The target was a Crinkler effector protein N-terminal domain-containing protein from Rhizophagus.

Target sequence: MRSVNINCLVLGMPFRNIISIKIKENETIGELKRRIKAEKDYFETAGASDLRLWRTNTRIGSSNAIPSFDLSDSNEILSYFQIKDIWKEDPPKSNLHIVVKIEG

Starting minibinder sequence: SKITKELVSYIREVGPGYGAEELIKILLNSNISEEEKRKSFISFVRKLLSKGVISLKDANRLNRYYKKFIELLRSLQ

In silico complex, binder last:
Amino acid sequence: MRSVNINCLVLGMPFRNIISIKIKENETIGELKRRIKAEKDYFETAGASDLRLWRTNTRIGSSNAIPSFDLSDSNEILSYFQIKDIWKEDPPKSNLHIVVKIEG
Amino acid sequence: SKITKELVSYIREVGPGYGAEELIKILLNSNISEEEKRKSFISFVRKLLSKGVISLKDANRLNRYYKKFIELLRSLQ
Repeated sequence: MRSVNINCLVLGMPFRNIISIKIKENETIGELKRRIKAEKDYFETAGASDLRLWRTNTRIGSSNAIPSFDLSDSNEILSYFQIKDIWKEDPPKSNLHIVVKIEG
Repeated sequence: SKITKELVSYIREVGPGYGAEELIKILLNSNISEEEKRKSFISFVRKLLSKGVISLKDANRLNRYYKKFIELLRSLQ
């Protein structure tokens, strides 16, 4: 069973704040949200269900750079998908894969 | 209703041969629980996405139609 490393970044944060999550291909995006929430203090008042995730394929830049993103509804990832539904092959390790927005 | 017709039409458009008619039958059956309808819908969307038949954009559109359909059903109770 394949494990995938997913590089996640909260919207508005610089690249040095990327959270890299190792997760199995048969786990859900809902599980991914729970793991993201567990990694950082700034989620302390938000539940995992308050996270919205968008797929991106942006090359990771300078550690202090703050990337901007166009958060199209067409790239939002629904909680009930499995990792393998989204990434059939391992995504490039040098890219940001997920933008996280906290809504709560 | 317009919401129901739009959902049914889109299911047929994106998933012919992938159980579209079976899903439609489940969704339109008033004796089937909302939970069972949801499980059937999720299974359909995941199957299409995993086989490369639809994009994330298509899946999100299906999900939006499905949510409106469920809201309609709840309002009729």

All structures and binding outcomes described here were predicted by computation, not measured.

## Mutant 1: N63A

The edit N63A shortened an asparagine on binder helix 4 that lay against target L78 and hydrogen-bonded to target Y80. Under this edit, predicted affinity fell steeply. The mutant could not be placed reliably on the target, plausibly because alanine offered less packing surface and no side-chain hydrogen bond. The starting sequence remained the working design.

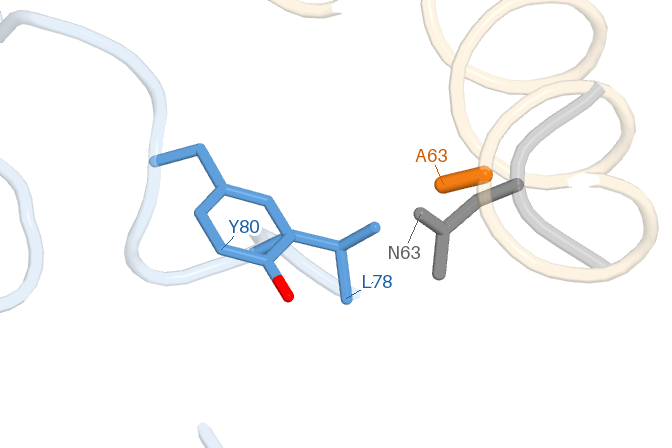
N63A beside target L78 and Y80, with the old side chain in gray, the new one in orange and target residues in blue. In every panel, a dashed line is a polar contact in that particular model; the text follows the consensus of the predictions, so the two can differ.

## Mutant 2: I3P, Y10F, E71A

This mutant combined I3P and Y10F in helix 1 with E71A in helix 4, all at positions without steady target contact. With these in place, the binder was expected to bind far worse, and its docking became uncertain. Proline may have disturbed helix 1, but the contacts did not explain the loss.

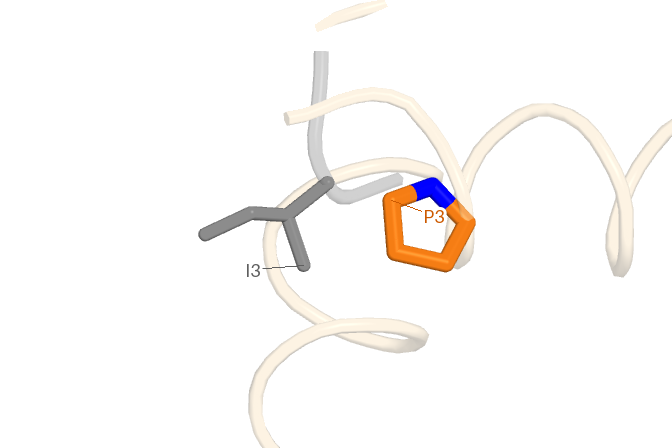
I3P, with the mutant laid onto the earlier design's pose and no target residue near enough to draw.

## Mutant 3: N60F

N60F replaced a helix 4 asparagine that hydrogen-bonded to the backbone of target D73 and E76. The prediction read as a large loss in affinity, and no dependable bound arrangement emerged. A phenyl ring cannot supply those hydrogen bonds, and its bulk may also have crowded the target loop.

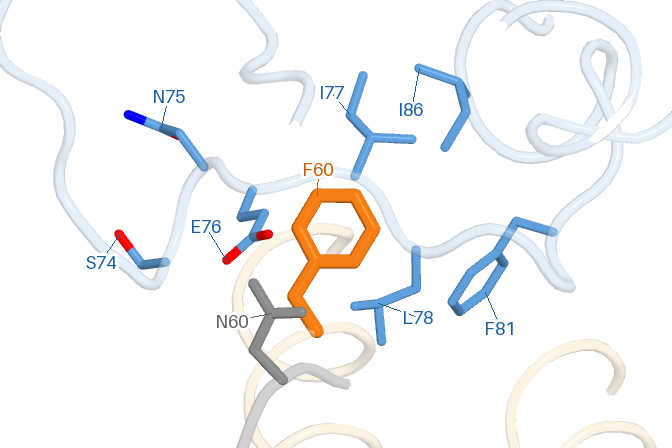
N60F among target S74, N75, E76, I77, L78, F81 and I86.

## Mutant 4: I42M, L49W, N63I

I42M, L49W and N63I changed three interface residues. On binder helix 3, I42 had touched target Y80, while L49 met target F81 and D85 and made a backbone hydrogen bond to K88. Binder N63 had engaged target L78 and Y80.

The mutant's modelled engagement with the target faded sharply, leaving no trustworthy pose. Isoleucine, like alanine, removed the hydrogen-bonding group at 63, and tryptophan may have been too large at 49, though the effects could not be separated.

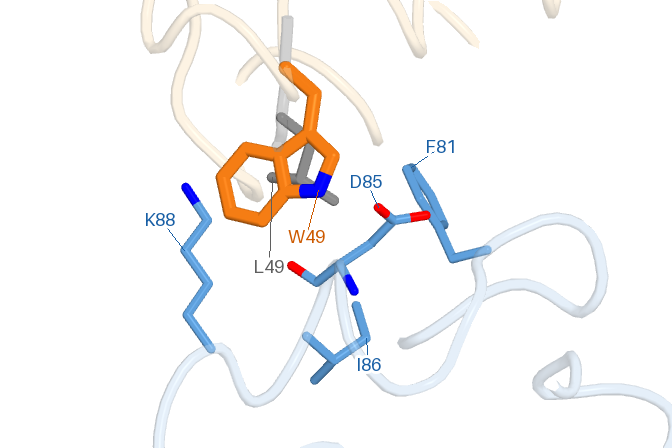
L49W beside target F81, D85, I86 and K88.

## Mutant 5: S40A, N63D

S40A changed a helix 3 serine with no lasting target contact, and N63D put a charge on the binder residue facing target L78 and Y80. Predicted binding improved relative to the working design, and both edits were carried forward.

D63 kept the packing against L78 and the hydrogen bond to Y80, while A40 stayed out of contact. Aspartate is close to asparagine in shape and may have accepted that bond more strongly. Alanine may instead have steadied helix 3, so neither edit could take sole credit.

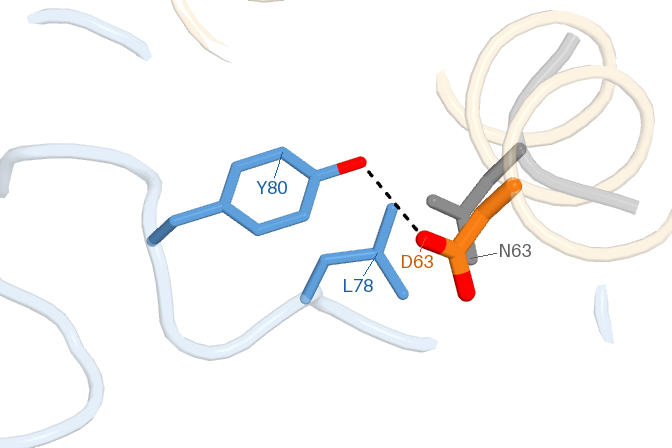
N63D beside target L78 and Y80.

## Mutant 6: L56Y

L56Y enlarged a helix 4 leucine that rested against target R55 and N75 in the working design. Under this edit, computed affinity moved far downward. The binder had no well-defined placement, suggesting that a long, rigid ring with a polar tip fitted poorly where leucine had sat.

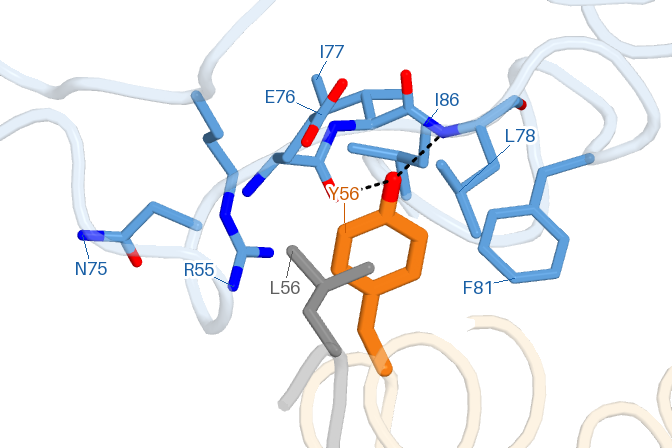
L56Y among target R55, N75, E76, I77, L78, F81 and I86.

## Mutant 7: R46N, L56Y, D63W

Here L56Y, at the contact with target R55 and N75, came with R46N and D63W. Binder R46, on helix 3, had lain along target Y80, F81 and Q82, hydrogen-bonding to Q82 and forming a salt bridge with D85. Binder D63 had held target L78 and Y80.

With all three in place, the binder was predicted to bind much worse, and no reliable complex formed. L56Y had already been costly alone, while shortening R46 and putting a bulky ring at 63 probably disrupted polar contacts as well.

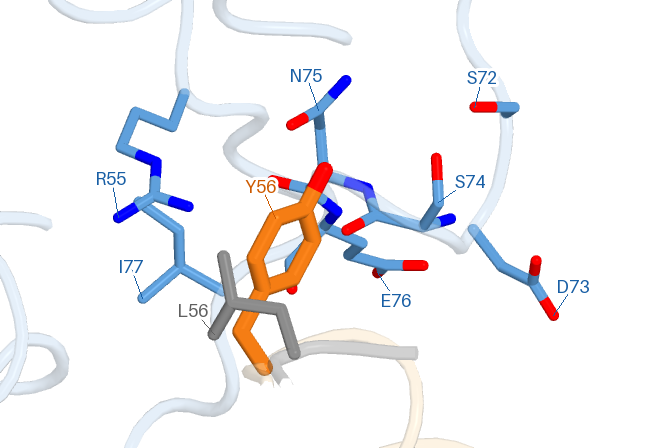
L56Y, with the mutant laid onto the earlier design's pose, near target R55 and S72 through I77.

## Mutant 8: R38E, L56F

R38E reversed a charge on helix 3 that had no steady target partner, and L56F put a phenyl ring in place of the leucine touching target R55 and N75. The prediction pointed to a loss in affinity, so neither edit was kept.

F56 reached target R55, S74, N75, I77, F81 and I86, but binder V45 and R46 both lost their packing against F81. The ring may have gained its contacts by displacing helix 3. That would agree with the tyrosine result, although R38E could also have contributed.

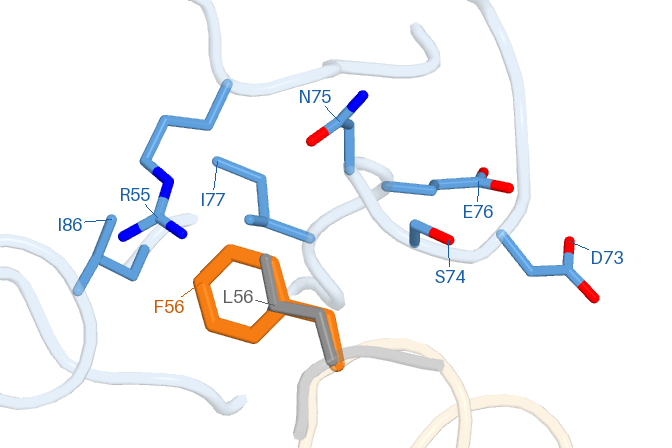
L56F among target R55, D73, S74, N75, E76, I77 and I86.

## Mutant 9: I32K, S43A, E71A

This mutant carried I32K in a loop, S43A in helix 3 and E71A in helix 4. None of the old residues consistently touched the target. Modelled engagement strengthened, and the mutant became the working design.

The new residues also lacked steady contacts, so they offered no direct explanation. Alanines may have favored the helices, and lysine may have suited a loop better than hydrophobic isoleucine. The presence of E71A here made the helix 1 edits the likelier cause of the loss in mutant 2.

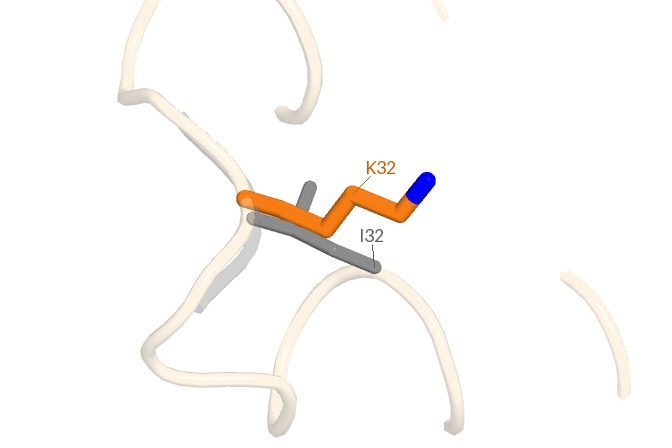
I32K, with no target residue close enough to draw.

## Mutant 10: I42K, R46K, A59L

I42K and A59L altered the binder residues resting on target Y80 and F81, respectively. R46K replaced the arginine, which now hydrogen-bonded to the backbone of target Y80 and leaned on Q82. Predicted binding weakened greatly relative to the working design, with no credible docking. A charge at 42, crowding at 59 or the loss of arginine's broad hydrogen-bonding head could each have been responsible.

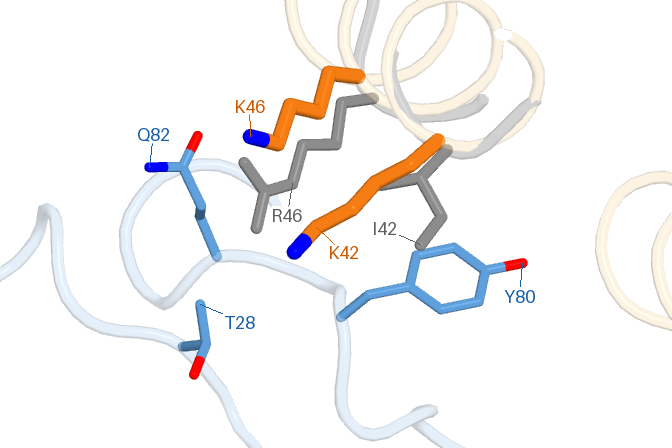
R46K and I42K, with the mutant laid onto the earlier design's pose, near target T28, Y80 and Q82.

## Mutant 11: L49A

L49A trimmed the helix 3 leucine that touched target F81 and D85 and made a backbone hydrogen bond to K88. Under this edit, expected affinity dropped a long way, and the binder's position became uncertain. Since alanine retains the same backbone groups, the likely cost was lost side-chain packing, particularly over the F81 ring.

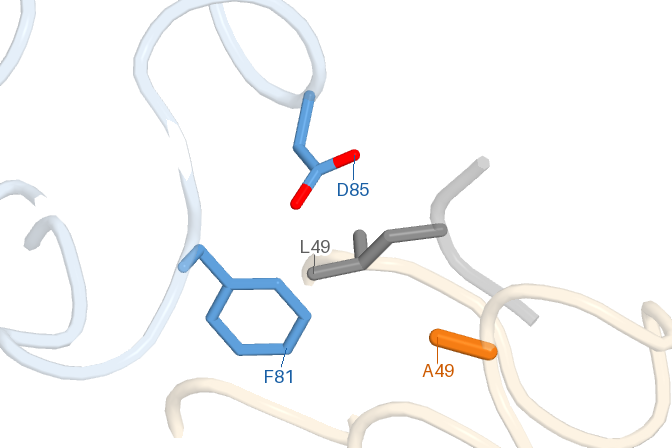
L49A beside target F81 and D85.

## Mutant 12: R46E

R46E reversed the charge of the binder residue contacting target Q82 and the Y80 backbone. With glutamate in place, the binder was computed to bind far worse and found no convincing pose. Glutamate cannot ordinarily donate a hydrogen bond to a backbone carbonyl, and nearby target D85 may have repelled it.

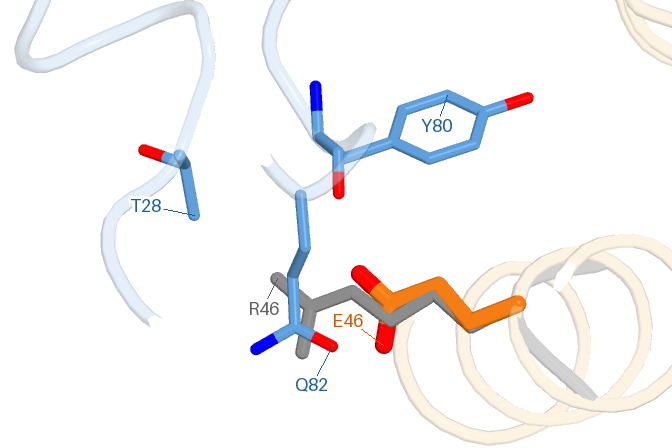
R46E, with the mutant laid onto the earlier design's pose, near target T28, Y80 and Q82.

## Mutant 13: R46S

R46S exchanged the same arginine, the partner of target Y80 and Q82, for a small neutral residue. The predicted result was a large loss in affinity. S46 only grazed target Y80 and D85. Charge repulsion was therefore unlikely to be the whole story at this position, and arginine's reach probably mattered too.

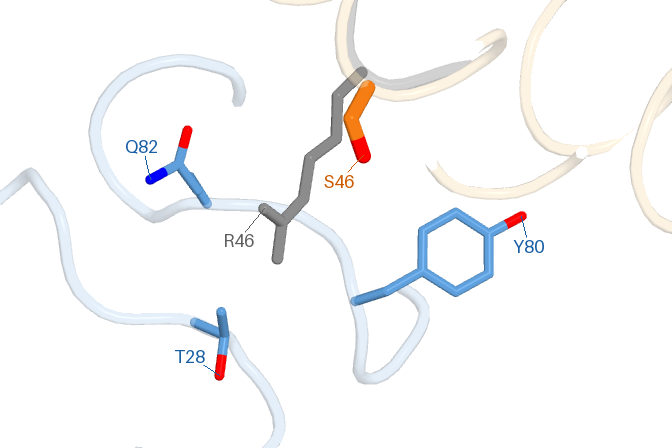
R46S near target T28, Y80 and Q82.

## Mutant 14: R46P, K57S

R46P replaced the arginine at target Y80 and Q82, while K57S shortened a helix 4 lysine lying against target S74. The mutant's predicted engagement fell off steeply.

P46 still touched Y80 and S57 still touched S74, but position 46 lost its hydrogen bond and its Q82 contact. Those losses, perhaps with proline strain in helix 3, were a likely cause. The effect of K57S was not isolated.

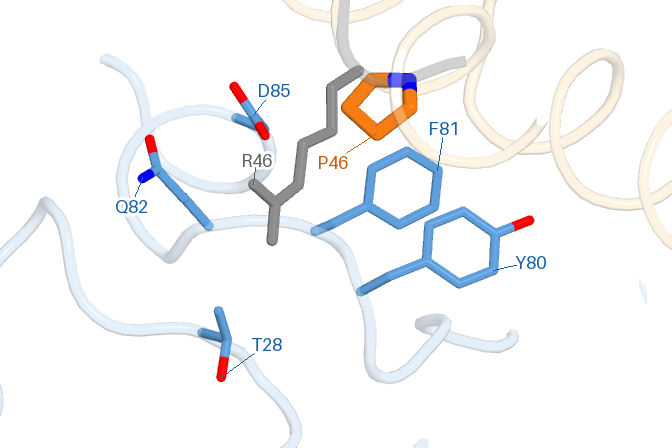
R46P near target T28, Y80, F81, Q82 and D85.

## Mutant 15: I42E, D63I

I42E and D63I changed two binder residues touching target Y80, of which D63 also hydrogen-bonded to it and met target L78. Binding was predicted to be much weaker than in the working design, and the complex could not be modelled with confidence. Making a hydrophobic contact acidic and a hydrogen-bonding one hydrophobic plausibly mismatched both with the tyrosine.

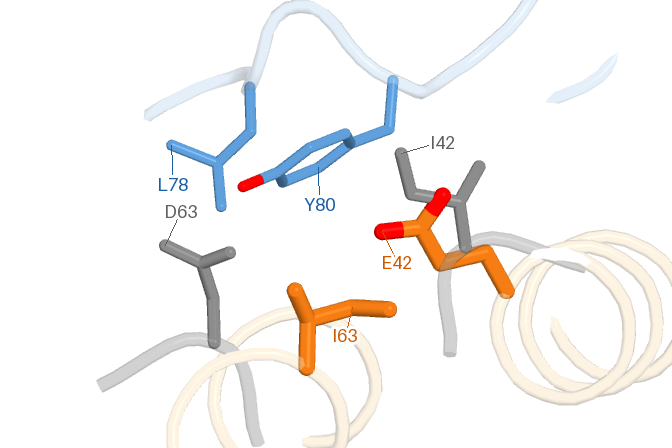
D63I and I42E beside target L78 and Y80.

## Mutant 16: I42W, R46G

I42W enlarged the binder residue on target Y80, and R46G removed the side chain that reached target Q82 and the Y80 backbone. Under these edits, modelled affinity declined sharply, with no settled binding mode. Losing arginine could have sufficed, given the single edits at 46, so little could be inferred about tryptophan at 42.

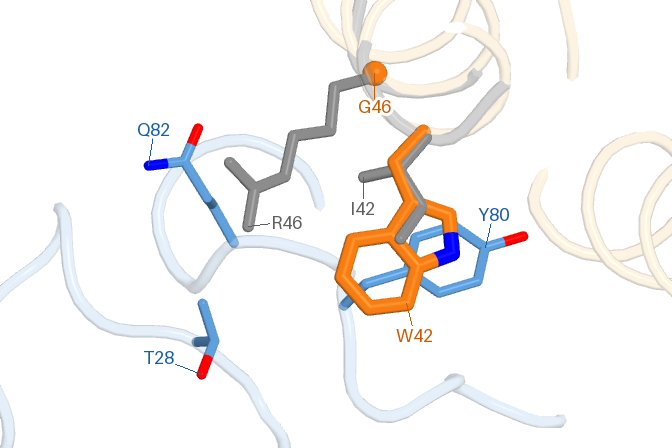
R46G and I42W, with the mutant laid onto the earlier design's pose, near target T28, Y80 and Q82.

## Mutant 17: E13K

E13K reversed the charge of a helix 1 glutamate that had no persistent target contact. With lysine in place, the binder was expected to bind better, and the edit was kept.

K13 made no steady contact either, leaving the gain without a direct explanation. A more positive binder may have suited a site containing target D73, E76 and D85, or the edit may have helped the binder's own fold.

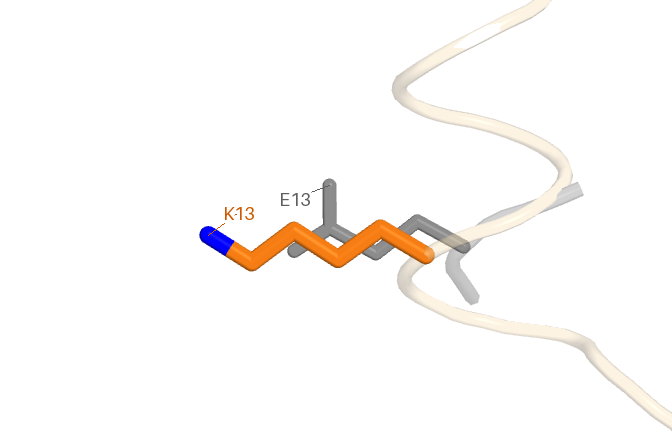
E13K, with no target residue near enough to be shown.

## The final design

Mutant 17 was the best design overall, carrying E13K, I32K, S40A, S43A, N63D and E71A.

Final sequence: SKITKELVSYIRKVGPGYGAEELIKILLNSNKSEEEKRKAFIAFVRKLLSKGVISLKDANRLDRYYKKFIALLRSLQ

It was predicted to bind far better than the starting design, with a confidently modelled interface. Of its edits, only N63D was in steady contact with the target.

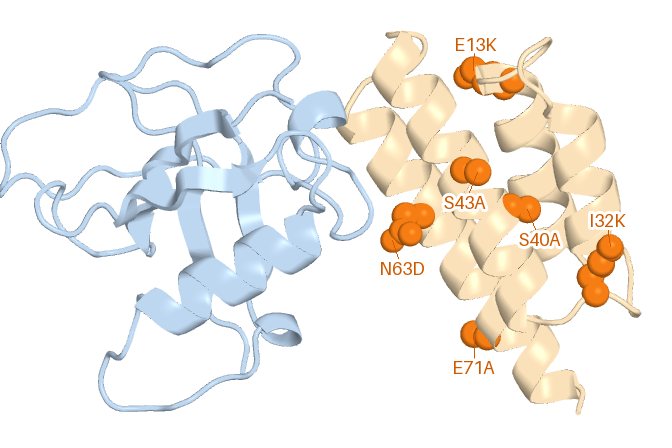
The whole final complex, with the target in pale blue, the binder in pale orange and side chains that differ from the start as orange spheres.

## What the predictions favored

The predictions favored an interface of binder helices 3 and 4 built around target Y80 and F81. Aliphatic binder residues covered those rings, with I42 and V45 on Y80, and V45, L49 and A59 on F81. The clearest evidence was at 49, where alanine could not stand in for leucine. Positions 42 and 59 were changed only alongside other edits, and 45 was never changed.

Arginine was favored at binder position 46, where in the final model it packed along target Y80, F81 and Q82, hydrogen-bonded to Q82 and paired with D85. Helix 4 did best with compact polar residues, N60 for the backbone of target D73 and E76 and D63 for target Y80, and with leucine at 56 against target R55 and N75. Binder K57 touched target S74, binder S50 made a backbone hydrogen bond to target K88, and binder R64 formed a salt bridge with target D73, though none of these was tested alone.

The predictions argued against replacing R46, shrinking L49, placing aromatic rings at 56 or 60, or making 63 nonpolar. Predicted gains came with keeping the shapes of the interface side chains while adding helical alanines and lysines at positions outside the contact surface.